# Reading a binder interface on a TIGR01244 family phosphatase

The surface covered by this binder mixes greasy and charged ground. Two helices supply acidic and basic side chains with a few hydrophobic ones between them, and neighboring strand residues add a mostly hydrophobic edge. The target is a TIGR01244 family phosphatase from Alphaproteobacteria, and the sequence shown may be only one of its domains. Every structure and every outcome below was computed by a structure prediction model; no assay was run.

Target sequence: MIKPIRLSPSYAISSQLLPSDLADAKSAGFRTVLDVRYDDEDPGQPAFEEMARAADLAGIAIVHLPSASPPNDGQLREFVRLSLKLRKPVLAYCRSGDRARQLWKLTELRRGNL

Starting design, a minibinder of 86 residues: MLSDEEIERLVEEAARRRIARAGMSVVAIRAVNLKRLPAEDDDEAIAEAELDVLIRDPEGREQPRRYRVILFEEDGRYKGIPILIP

Predicted starting complex, target first:
């Protein structure tokens, strides 16, 4: 069961999802999952490719946009320009949700669609 | 200004890199629904395309996948961002 925190009608955040959570994300109405972790940050962390396989099976889009904590300026620019093109609503996740929140918060004035 | 063929190569390259990083190989790849995007935004996106891809996983099994690739231009350089779509 997922427990997303909605920051806007188009953008929600979460701590690490399991592959099995992607069906729930689809059922909750999310159109795109955004993984902002680097692979191998923690032991037992599902790799992006494991999440991607599960997203494909669940019928939900997924994209990998790794971010530092805190995000650097290049990552903020990448987030803005990519988010304009993603199908909404977006569910973004990292280890705790904090990076996904920072990406949204630090770009709020530059974004047109989140 | 890029030709349609150059755009196709760039979007396919982005998907090929993503697939290779996952330890998989591409059996077949085809760009469809290529769209040039208007240069009216600050988002730097110049094109997008959908790709029909047949991948081979590490166990040798072939599986179809679809990607949407958004092609960005920044300072004369191109970067495609693949999104795996159902």
């Amino acid at each position: 069961m997922i427990k997303p925190i909605r920051l806007s009608p188009s953008y929600a955040i979460s701590s690490q999802l399991l592959p099995s959570d992607l069906a729930d994300a689809k059922s909750a109405g999310f159109r795109t999952v955004l993984d902002v972790r680097y692979d191998d940050e923690d032991p037992g962390q599902p790799a992006f490719e494991e999440m991607a396989r599960a997203a494909d099976l669940a019928g939900i889009a997924i994209v990998h946009l790794p971010s530092a904590s805190p995000p650097n300026d290049g990552q903020l620019r990448e987030f803005v320009r990519l988010s304009l093109k993603l199908r909404k609503p977006v569910l973004a996740y990292c280890r705790s949700g904090d990076r996904a929140r920072q990406l949204w918060k630090l770009t709020e004035l530059r974004r047109g669609n989140l | 200004m890029l030709s349609d063929e150059e755009i196709e190569r760039l979007v396919e390259e982005a998907a090929r890199r993503r697939i290779a990083r996952a330890g998989m190989s591409v059996v077949a790849i085809r760009a469809v629904n290529l769209k040039r995007l208007p240069a009216e935004d600050d988002d730097e996106a110049i094109a997008e395309a959908e790709l029909d891809v047949l991948i081979r996983d590490p166990e040798g099994r072939e599986q179809p996948r679809r990607y949407r690739v958004i092609l960005f231009e920044e300072d004369g350089r191109y970067k495609g961002i693949p999104i795996l779509i159902p």

On the target, Phe48, Glu49, Ala52, Arg53 and Asp56 lie in one helical stretch, and Arg77, Glu78, Arg81, Leu82, Leu84 and Lys85 in another. Ala61 to His64 form the strand edge. In the starting model, the binder's Ile70 rested on target Lys85, Ile81 on Leu82, and Ile83 on Val63 and Leu86, while the side chain of Arg68 hydrogen-bonded to the backbone of Lys85.

Each candidate below replaced residues in the best design so far. Its replacements were carried forward only where the text says it became the new best.

## 1. Glu44 to Ala, Phe72 to Asn, Glu74 to Asp

Glu44, in a loop, and Glu74, in strand 3, each formed a salt bridge with target Arg81. Phe72, also in strand 3, lay against the same arginine. Together, the three replacements were predicted to weaken binding greatly. The model no longer placed the binder reliably, so no new contacts can be read. Losing a negative charge and an aromatic ring around Arg81 probably hurt, though the shares cannot be separated.

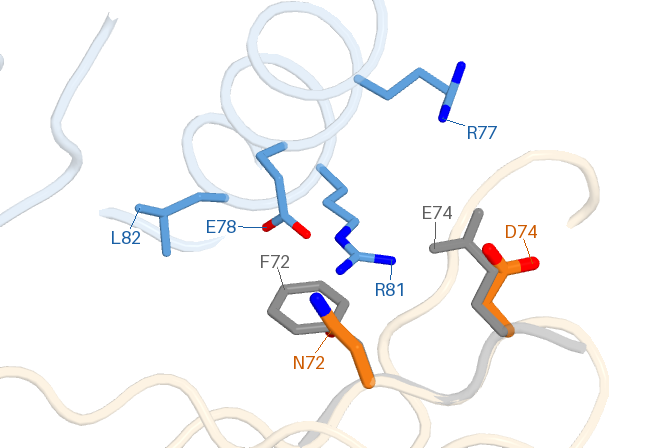
Phe72 to Asn and Glu74 to Asp, laid onto the earlier design's pose near target Arg77, Glu78, Arg81 and Leu82; the old side chains are gray, the new ones orange and the target's residues blue. Here and below, any dashes link polar atoms that lie close in one sampled model; the text follows the consensus of the predictions, so the two can differ.

## 2. Ala22 to Gly, Glu44 to Asp

Ala22, in helix 1, rested on target Glu49, and Glu44 held its salt bridge with Arg81. The calculation favored this pair, which became the best design so far. Gly22 kept only a slight contact with Glu49, while Asp44 preserved the salt bridge. Binder Arg68 now sat near target Arg87, a pairing of like charges. These contacts do not explain the gain, and neither replacement can claim it alone.

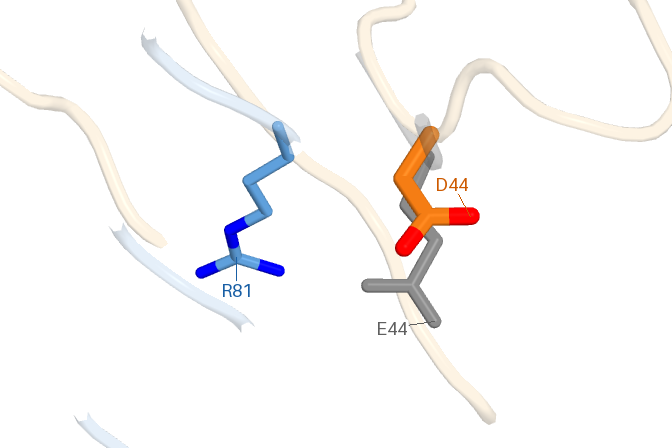
Glu44 to Asp, beside target Arg81.

## 3. Asp43 to Leu, Leu84 to Lys

Asp43, in a loop, touched target Leu84 and formed a salt bridge with Lys85. The binder's own Leu84, in strand 4, covered target Ala52 and Ile62 and shared a backbone-to-backbone hydrogen bond with Ile62. Predicted binding was essentially unchanged, and the earlier design was kept. Leu43 now lay against target Arg81 and Leu84. Lys84 kept the backbone bond and gained a salt bridge with Asp56, while binder Asp42 formed one with Lys85. The new charge pairs may have offset what was lost.

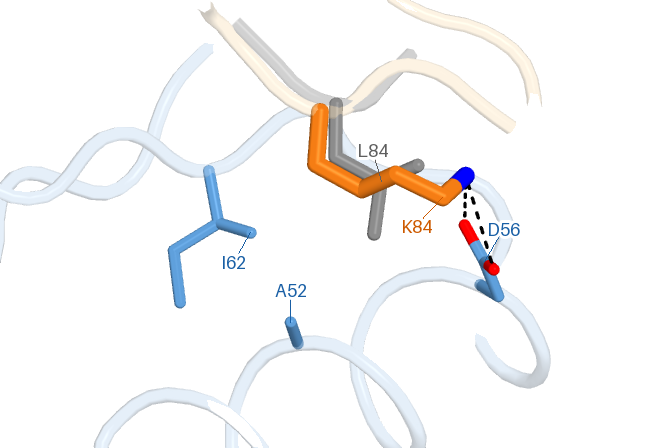
Leu84 to Lys, near target Ala52, Asp56 and Ile62.

## 4. Arg65 to Ile, Phe72 to Leu

In the best design so far, Arg65, in strand 3, formed salt bridges with target Glu49 and Asp56, despite having Arg53 close by. Phe72 lay against Arg81. The double replacement was predicted to destabilize the complex severely, leaving no dependable placement to inspect. Isoleucine cannot pair with the two acids, a likely part of the loss, but the change at Phe72 came with it.

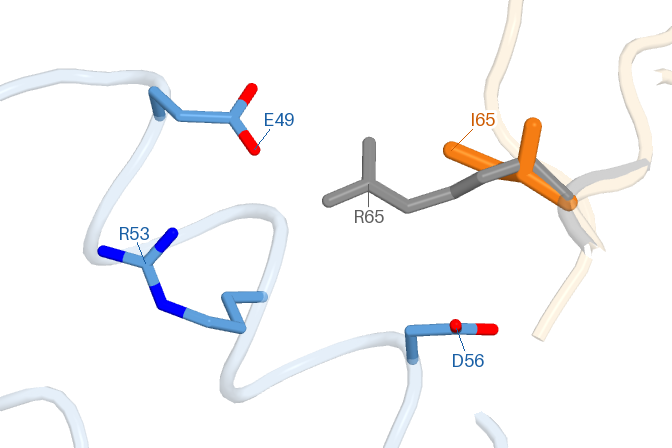
Arg65 to Ile, laid onto the earlier design's pose near target Glu49, Arg53 and Asp56.

## 5. Gly22 to Lys, Arg65 to Lys, Ile85 to Asn

Gly22 grazed target Glu49, Arg65 bridged Glu49 and Asp56, and Ile85, in a loop, lightly met Asp56 and Ala61. This candidate was strongly disfavored by the calculation. Lys65 kept its salt bridge with Asp56 but lost the one with Glu49. Lys22 made only light contacts with Phe48, Glu49 and His64, and Asn85 hydrogen-bonded to Arg87. Binder Arg18 also came away from Phe48. A positive charge at position 65 was apparently not enough in this setting.

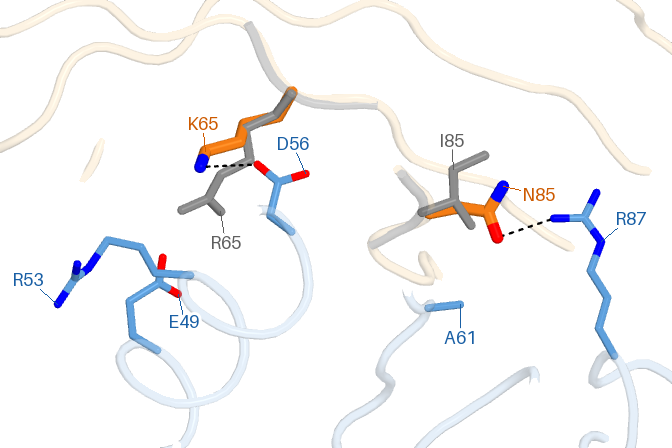
Arg65 to Lys and Ile85 to Asn, near target Glu49, Arg53, Asp56, Ala61 and Arg87.

## 6. Asp41 to Glu, Asp42 to Glu, Gln63 to Arg

Asp41, in a loop, and Gln63, in strand 3, had no steady contact with the target; Asp42, beside Asp41, just reached Leu84. The trio was predicted to strengthen binding and became the best design so far. Glu42 now lightly touched Arg111 as well as Leu84, a pairing of opposite charges that may have helped. Glu41 still touched nothing steadily, and Arg63 sat near the like-charged Arg53, so the contacts explain the gain only in part.

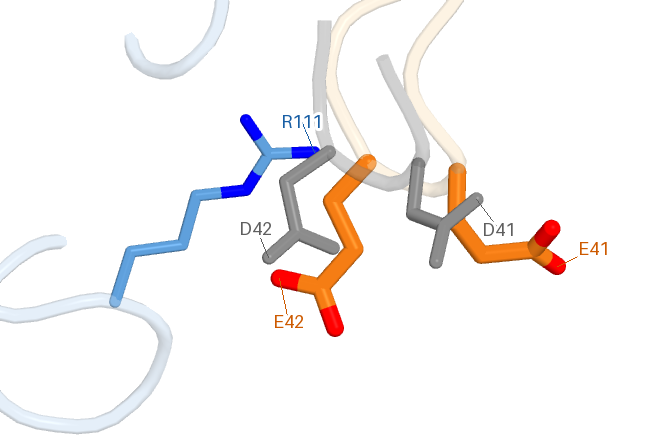
Asp42 to Glu and Asp41 to Glu, near target Arg111.

## 7. Arg21 to Ala, Met24 to Leu

Arg21, in helix 1, had no steady target contact, while Met24, in the loop that follows, lay against target Glu49. The calculation saw no real difference, so the earlier design stayed. Leu24 kept the contact with Glu49, and Ala21 made none. That fits a swap of one hydrophobic side chain for another, beside a position that was not touching the target.

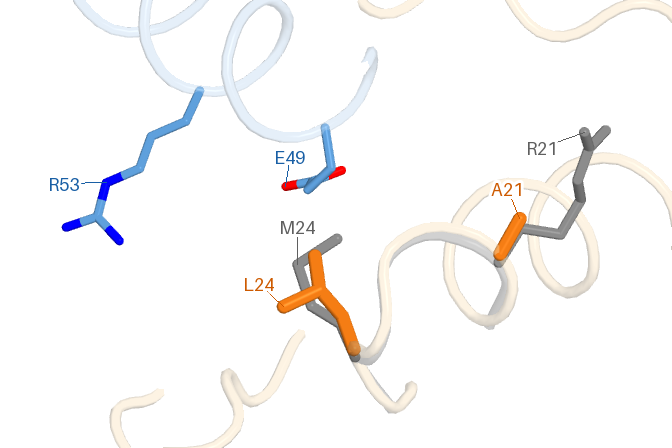
Met24 to Leu and Arg21 to Ala, near target Glu49 and Arg53.

## 8. Leu37 to Glu, Pro86 to Tyr

Leu37, in a loop, made slight contact with target Lys85. Pro86, at the binder's final position, sat against Gly59 and Ala61. The replacements were predicted to weaken binding by a wide margin, and the binder lost its reliable placement. Tyrosine is much larger than proline and may have fitted poorly beside two small residues, although the change at Leu37 could also have contributed.

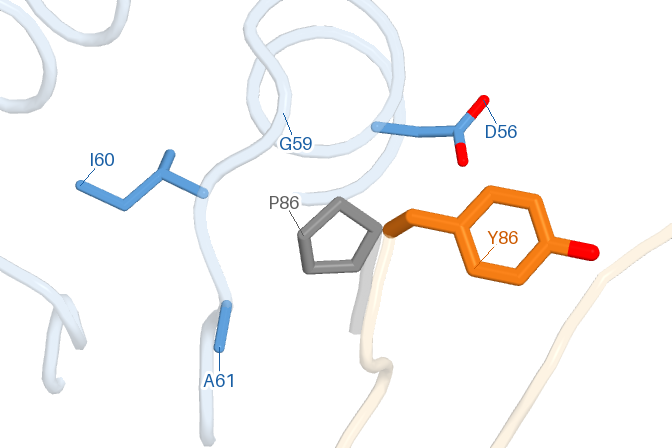
Pro86 to Tyr, near target Asp56, Gly59, Ile60 and Ala61.

## 9. Arg18 to Trp, Glu50 to Met, Arg65 to Ala

Arg18, in helix 1, lay against target Phe48 and hydrogen-bonded to His64. Glu50, in strand 2, had no steady contact, and Arg65 held its salt bridge with Glu49. The complex was predicted to be far less stable. Trp18 rested on His64 but no longer on Phe48, Met50 still touched nothing steadily, and Ala65 made no steady contact. The lost salt bridge at position 65 is a plausible cause, not an isolated one.

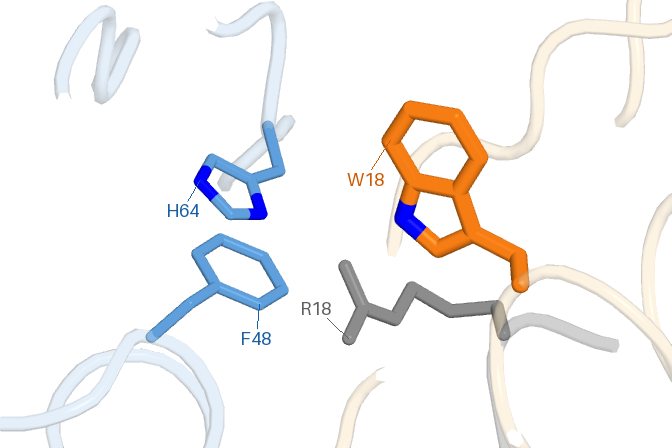
Arg18 to Trp, near target Phe48 and His64.

## 10. Asp43 to Tyr, Arg65 to Tyr, Lys79 to Glu

Three salt bridges were at stake: Asp43 with target Lys85, Arg65 with Glu49, and Lys79, in strand 4, with Glu78. The calculation disfavored the candidate heavily and gave no trustworthy new contacts. Neither tyrosine carries the charge it replaced, and Glu79 would share its charge with Glu78, so lost charge pairing is the likely theme.

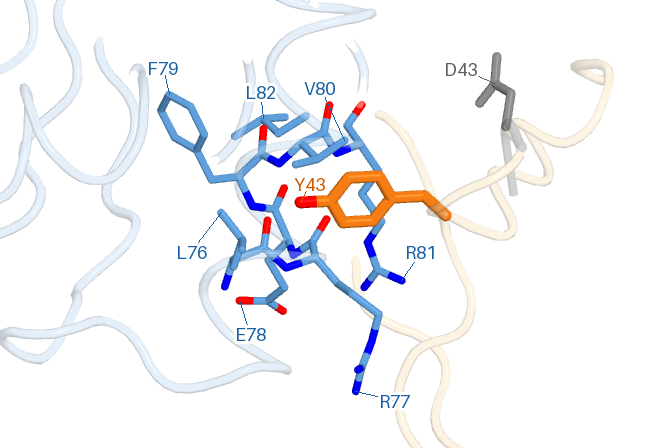
Asp43 to Tyr, laid onto the earlier design's pose near target residues Leu76 to Leu82.

## 11. Ala45 to Lys, Glu50 to Ala, Arg65 to Gln

Ala45, in a loop, lightly touched target Lys85; Glu50 had no steady contact; Arg65 paired with Glu49. Binding was predicted to weaken drastically, again without a pose that could be trusted. Glutamine is polar but uncharged, so it could not replace the salt bridge. Lys45 may also have brought a like charge toward Lys85.

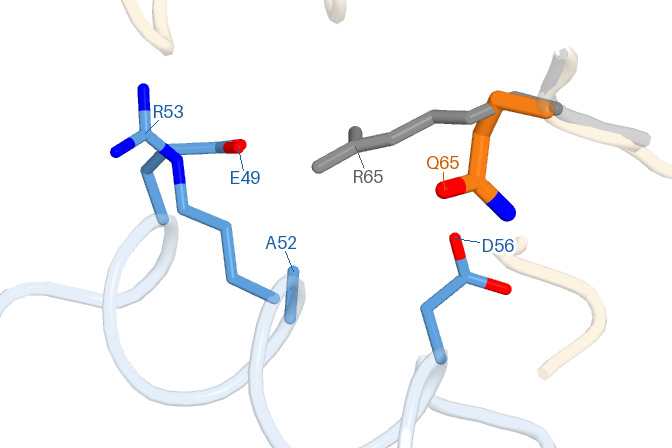
Arg65 to Gln, laid onto the earlier design's pose near target Glu49, Ala52, Arg53 and Asp56.

## 12. Arg18 to Lys, Ala45 to Met, Arg65 to Thr

Arg18 touched target Phe48 and His64, Ala45 grazed Lys85, and Arg65 bridged Glu49. This combination was predicted to destabilize the complex badly, and its interface could not be resolved. Threonine is short and uncharged, so the salt bridge with Glu49 was probably missed. What Lys18 and Met45 contributed remains unknown.

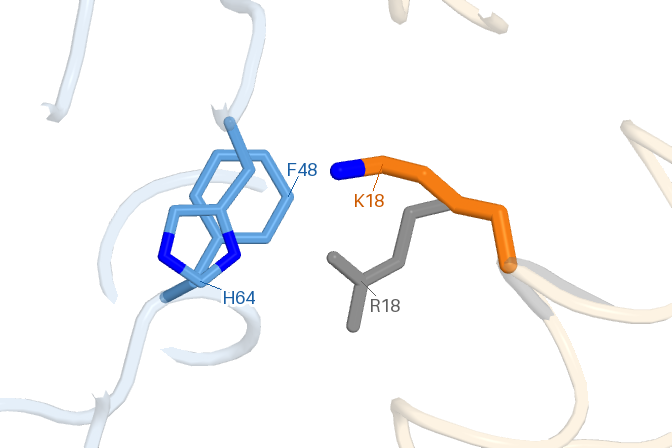
Arg18 to Lys, laid onto the earlier design's pose near target Phe48 and His64.

## 13. Glu42 to Asn, Asp44 to Ser, Pro86 to Arg

Glu42 lightly touched target Leu84 and Arg111, Asp44 formed a salt bridge with Arg81, and Pro86 sat against Gly59 and Ala61. The calculation came out strongly against the trio, with no reliable binder placement. Two negative charges facing target arginines had gone, which likely mattered, but the bulkier, charged Arg86 confounds the reading.

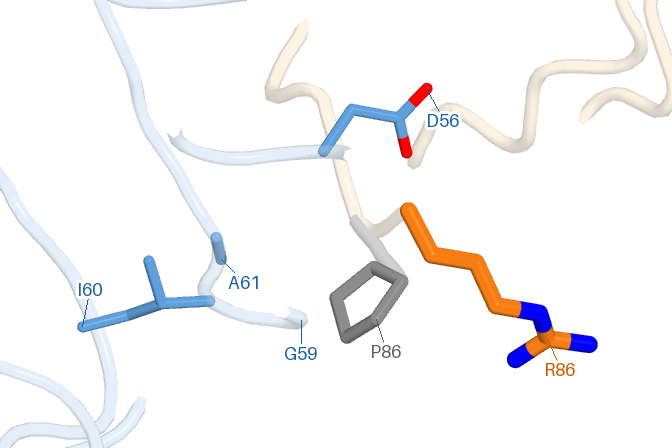
Pro86 to Arg, laid onto the earlier design's pose near target Asp56, Gly59, Ile60 and Ala61.

## 14. Met24 to His, Asp44 to Glu, Leu84 to Lys

Met24 lay against target Glu49, Asp44 bridged Arg81, and the binder's Leu84 covered Ala52 and Ile62. Binding was predicted to weaken, though not drastically. His24 and Glu44 kept their predecessors' contacts. Lys84 gained a salt bridge with Asp56 and kept Ile62, but lost Ala52. Trading a hydrophobic side chain for a charged one there may have cost something, yet the same lysine was tolerated in candidate 3.

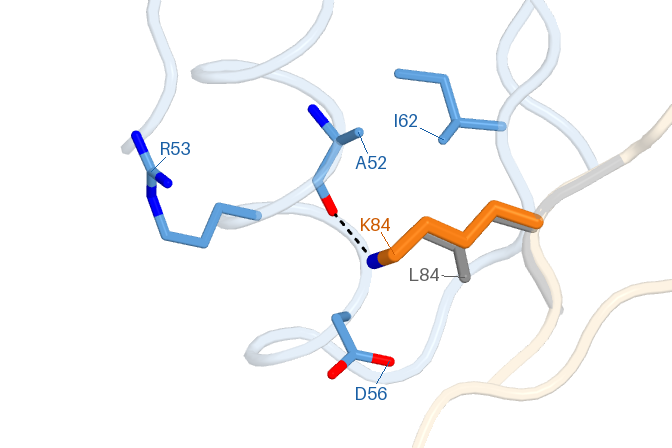
Leu84 to Lys, near target Ala52, Arg53, Asp56 and Ile62.

## 15. Arg18 to Thr, Pro82 to Ile, Leu84 to Lys

Arg18 met target Phe48 and His64, Pro82, in strand 4, brushed Val63, and Leu84 covered Ala52 and Ile62. The calculation disfavored this set by a plain margin. Thr18 lost both of its predecessor's contacts, while Ile82 still only brushed Val63. Lys84 again paired with Asp56 and left Ala52. The shorter side chain at position 18 may account for part of the loss.

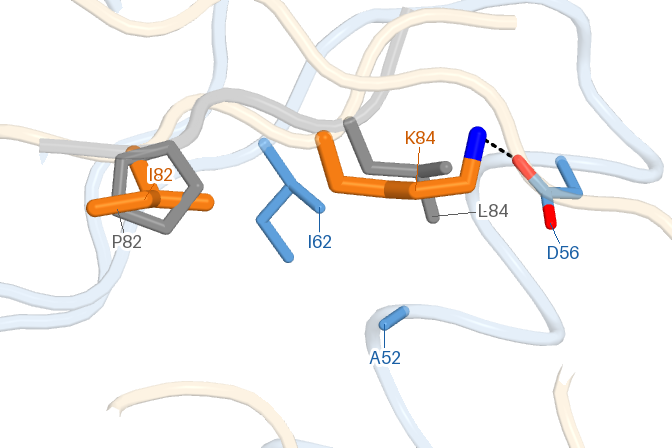
Leu84 to Lys and Pro82 to Ile, near target Ala52, Asp56 and Ile62.

## 16. Pro58 to Asp, Lys79 to Arg, Leu84 to Phe

Pro58, in a loop, lightly touched target Arg53; Lys79 bridged Glu78; Leu84 covered Ala52 and Ile62. The complex was predicted to be less stable. Asp58 made no steady contact. Arg79 kept the salt bridge but sat close to the like-charged Arg81, and Phe84 kept its predecessor's contacts while adding Asp56. With so much preserved, the contacts do not clearly explain the loss.

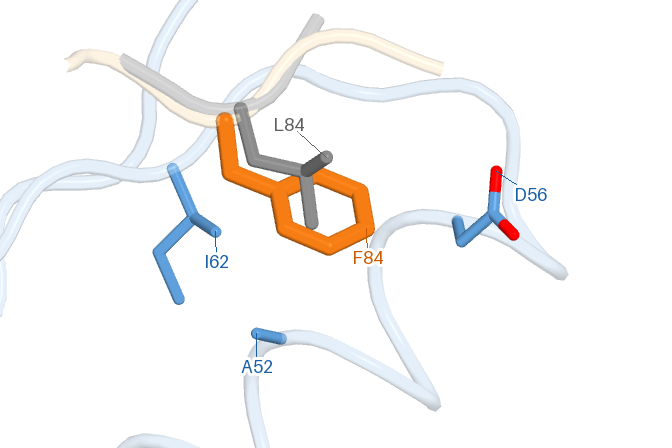
Leu84 to Phe, near target Ala52, Asp56 and Ile62.

## 17. Arg65 to Tyr, Ile83 to Met

Arg65 paired with target Glu49, and Ile83, in strand 4, lay against Val63 and Leu86. Predicted binding dropped sharply. Met83 kept both contacts, whereas Tyr65 lay against Asp56 without a salt bridge to Glu49. Binder Met24 also lost its contact with Glu49. The visible damage was therefore around Glu49, which hints at position 65 without proving it.

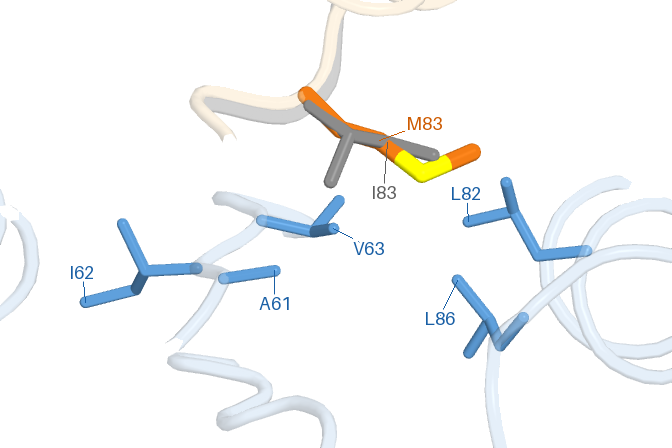
Ile83 to Met, near target Ala61, Ile62, Val63, Leu82 and Leu86.

## 18. Glu59 to Leu, Arg65 to Glu

Glu59, in a loop, lightly touched target Arg53, and Arg65 held its salt bridge with Glu49. The pair was predicted to weaken binding severely, and no firm contacts emerged. Glu65 would face Glu49 with the same charge, a likely source of repulsion, while Leu59 gave up a negative charge near Arg53.

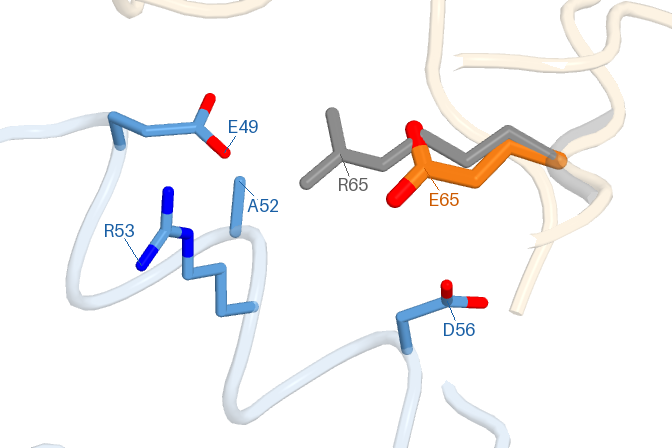
Arg65 to Glu, laid onto the earlier design's pose near target Glu49, Ala52, Arg53 and Asp56.

## The best design overall

The design set by candidate 6 was never overtaken. It carries Gly22, Glu41, Glu42, Asp44 and Arg63, and its predicted binding is far stronger than that of the starting design.

Final design: MLSDEEIERLVEEAARRRIARGGMSVVAIRAVNLKRLPAEEEDDAIAEAELDVLIRDPEGRERPRRYRVILFEEDGRYKGIPILIP

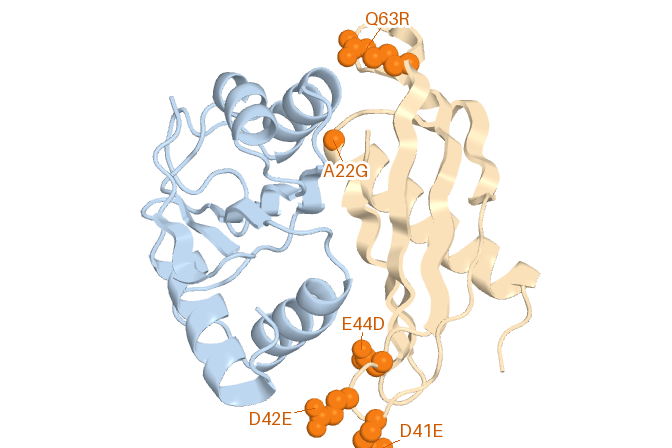
The whole final complex, with the target pale blue, the binder pale orange, and side chains that differ from the start shown as orange spheres.

## What this target wants from a binder

The predictions favor arginine at position 65, facing target Glu49. Isoleucine, lysine, alanine, tyrosine, glutamine, threonine and glutamate all appeared there in heavily disfavored candidates, though always with other replacements. Around target Arg81, they favor an acid at position 44 and an aromatic ring at 72: candidates with alanine or serine at 44, or asparagine or leucine at 72, fared very badly. Lysine at 79 suits Glu78; glutamate and arginine there both came in losing sets.

At position 84, leucine remains the safest choice beside Ala52 and Ile62. Lysine was neutral once and part of a loss twice, and phenylalanine also came in a losing set. Compact proline suits position 86, next to Gly59 and Ala61, better than tyrosine or arginine appeared to. Position 24 accepts methionine or leucine. Arg18 is worth keeping, although its replacements were never tested alone. Arg68, Ile70 and Ile81 make steady contacts but were never varied, so their importance is untested.

The main things to avoid are losing a charge partner, placing like charges face to face, and crowding the small residues at the edge. Like charges nearby are not always ruinous, since Arg63 near target Arg53 arrived in an improved candidate. Because every candidate combined replacements, these are leanings to test one position at a time, not settled rules.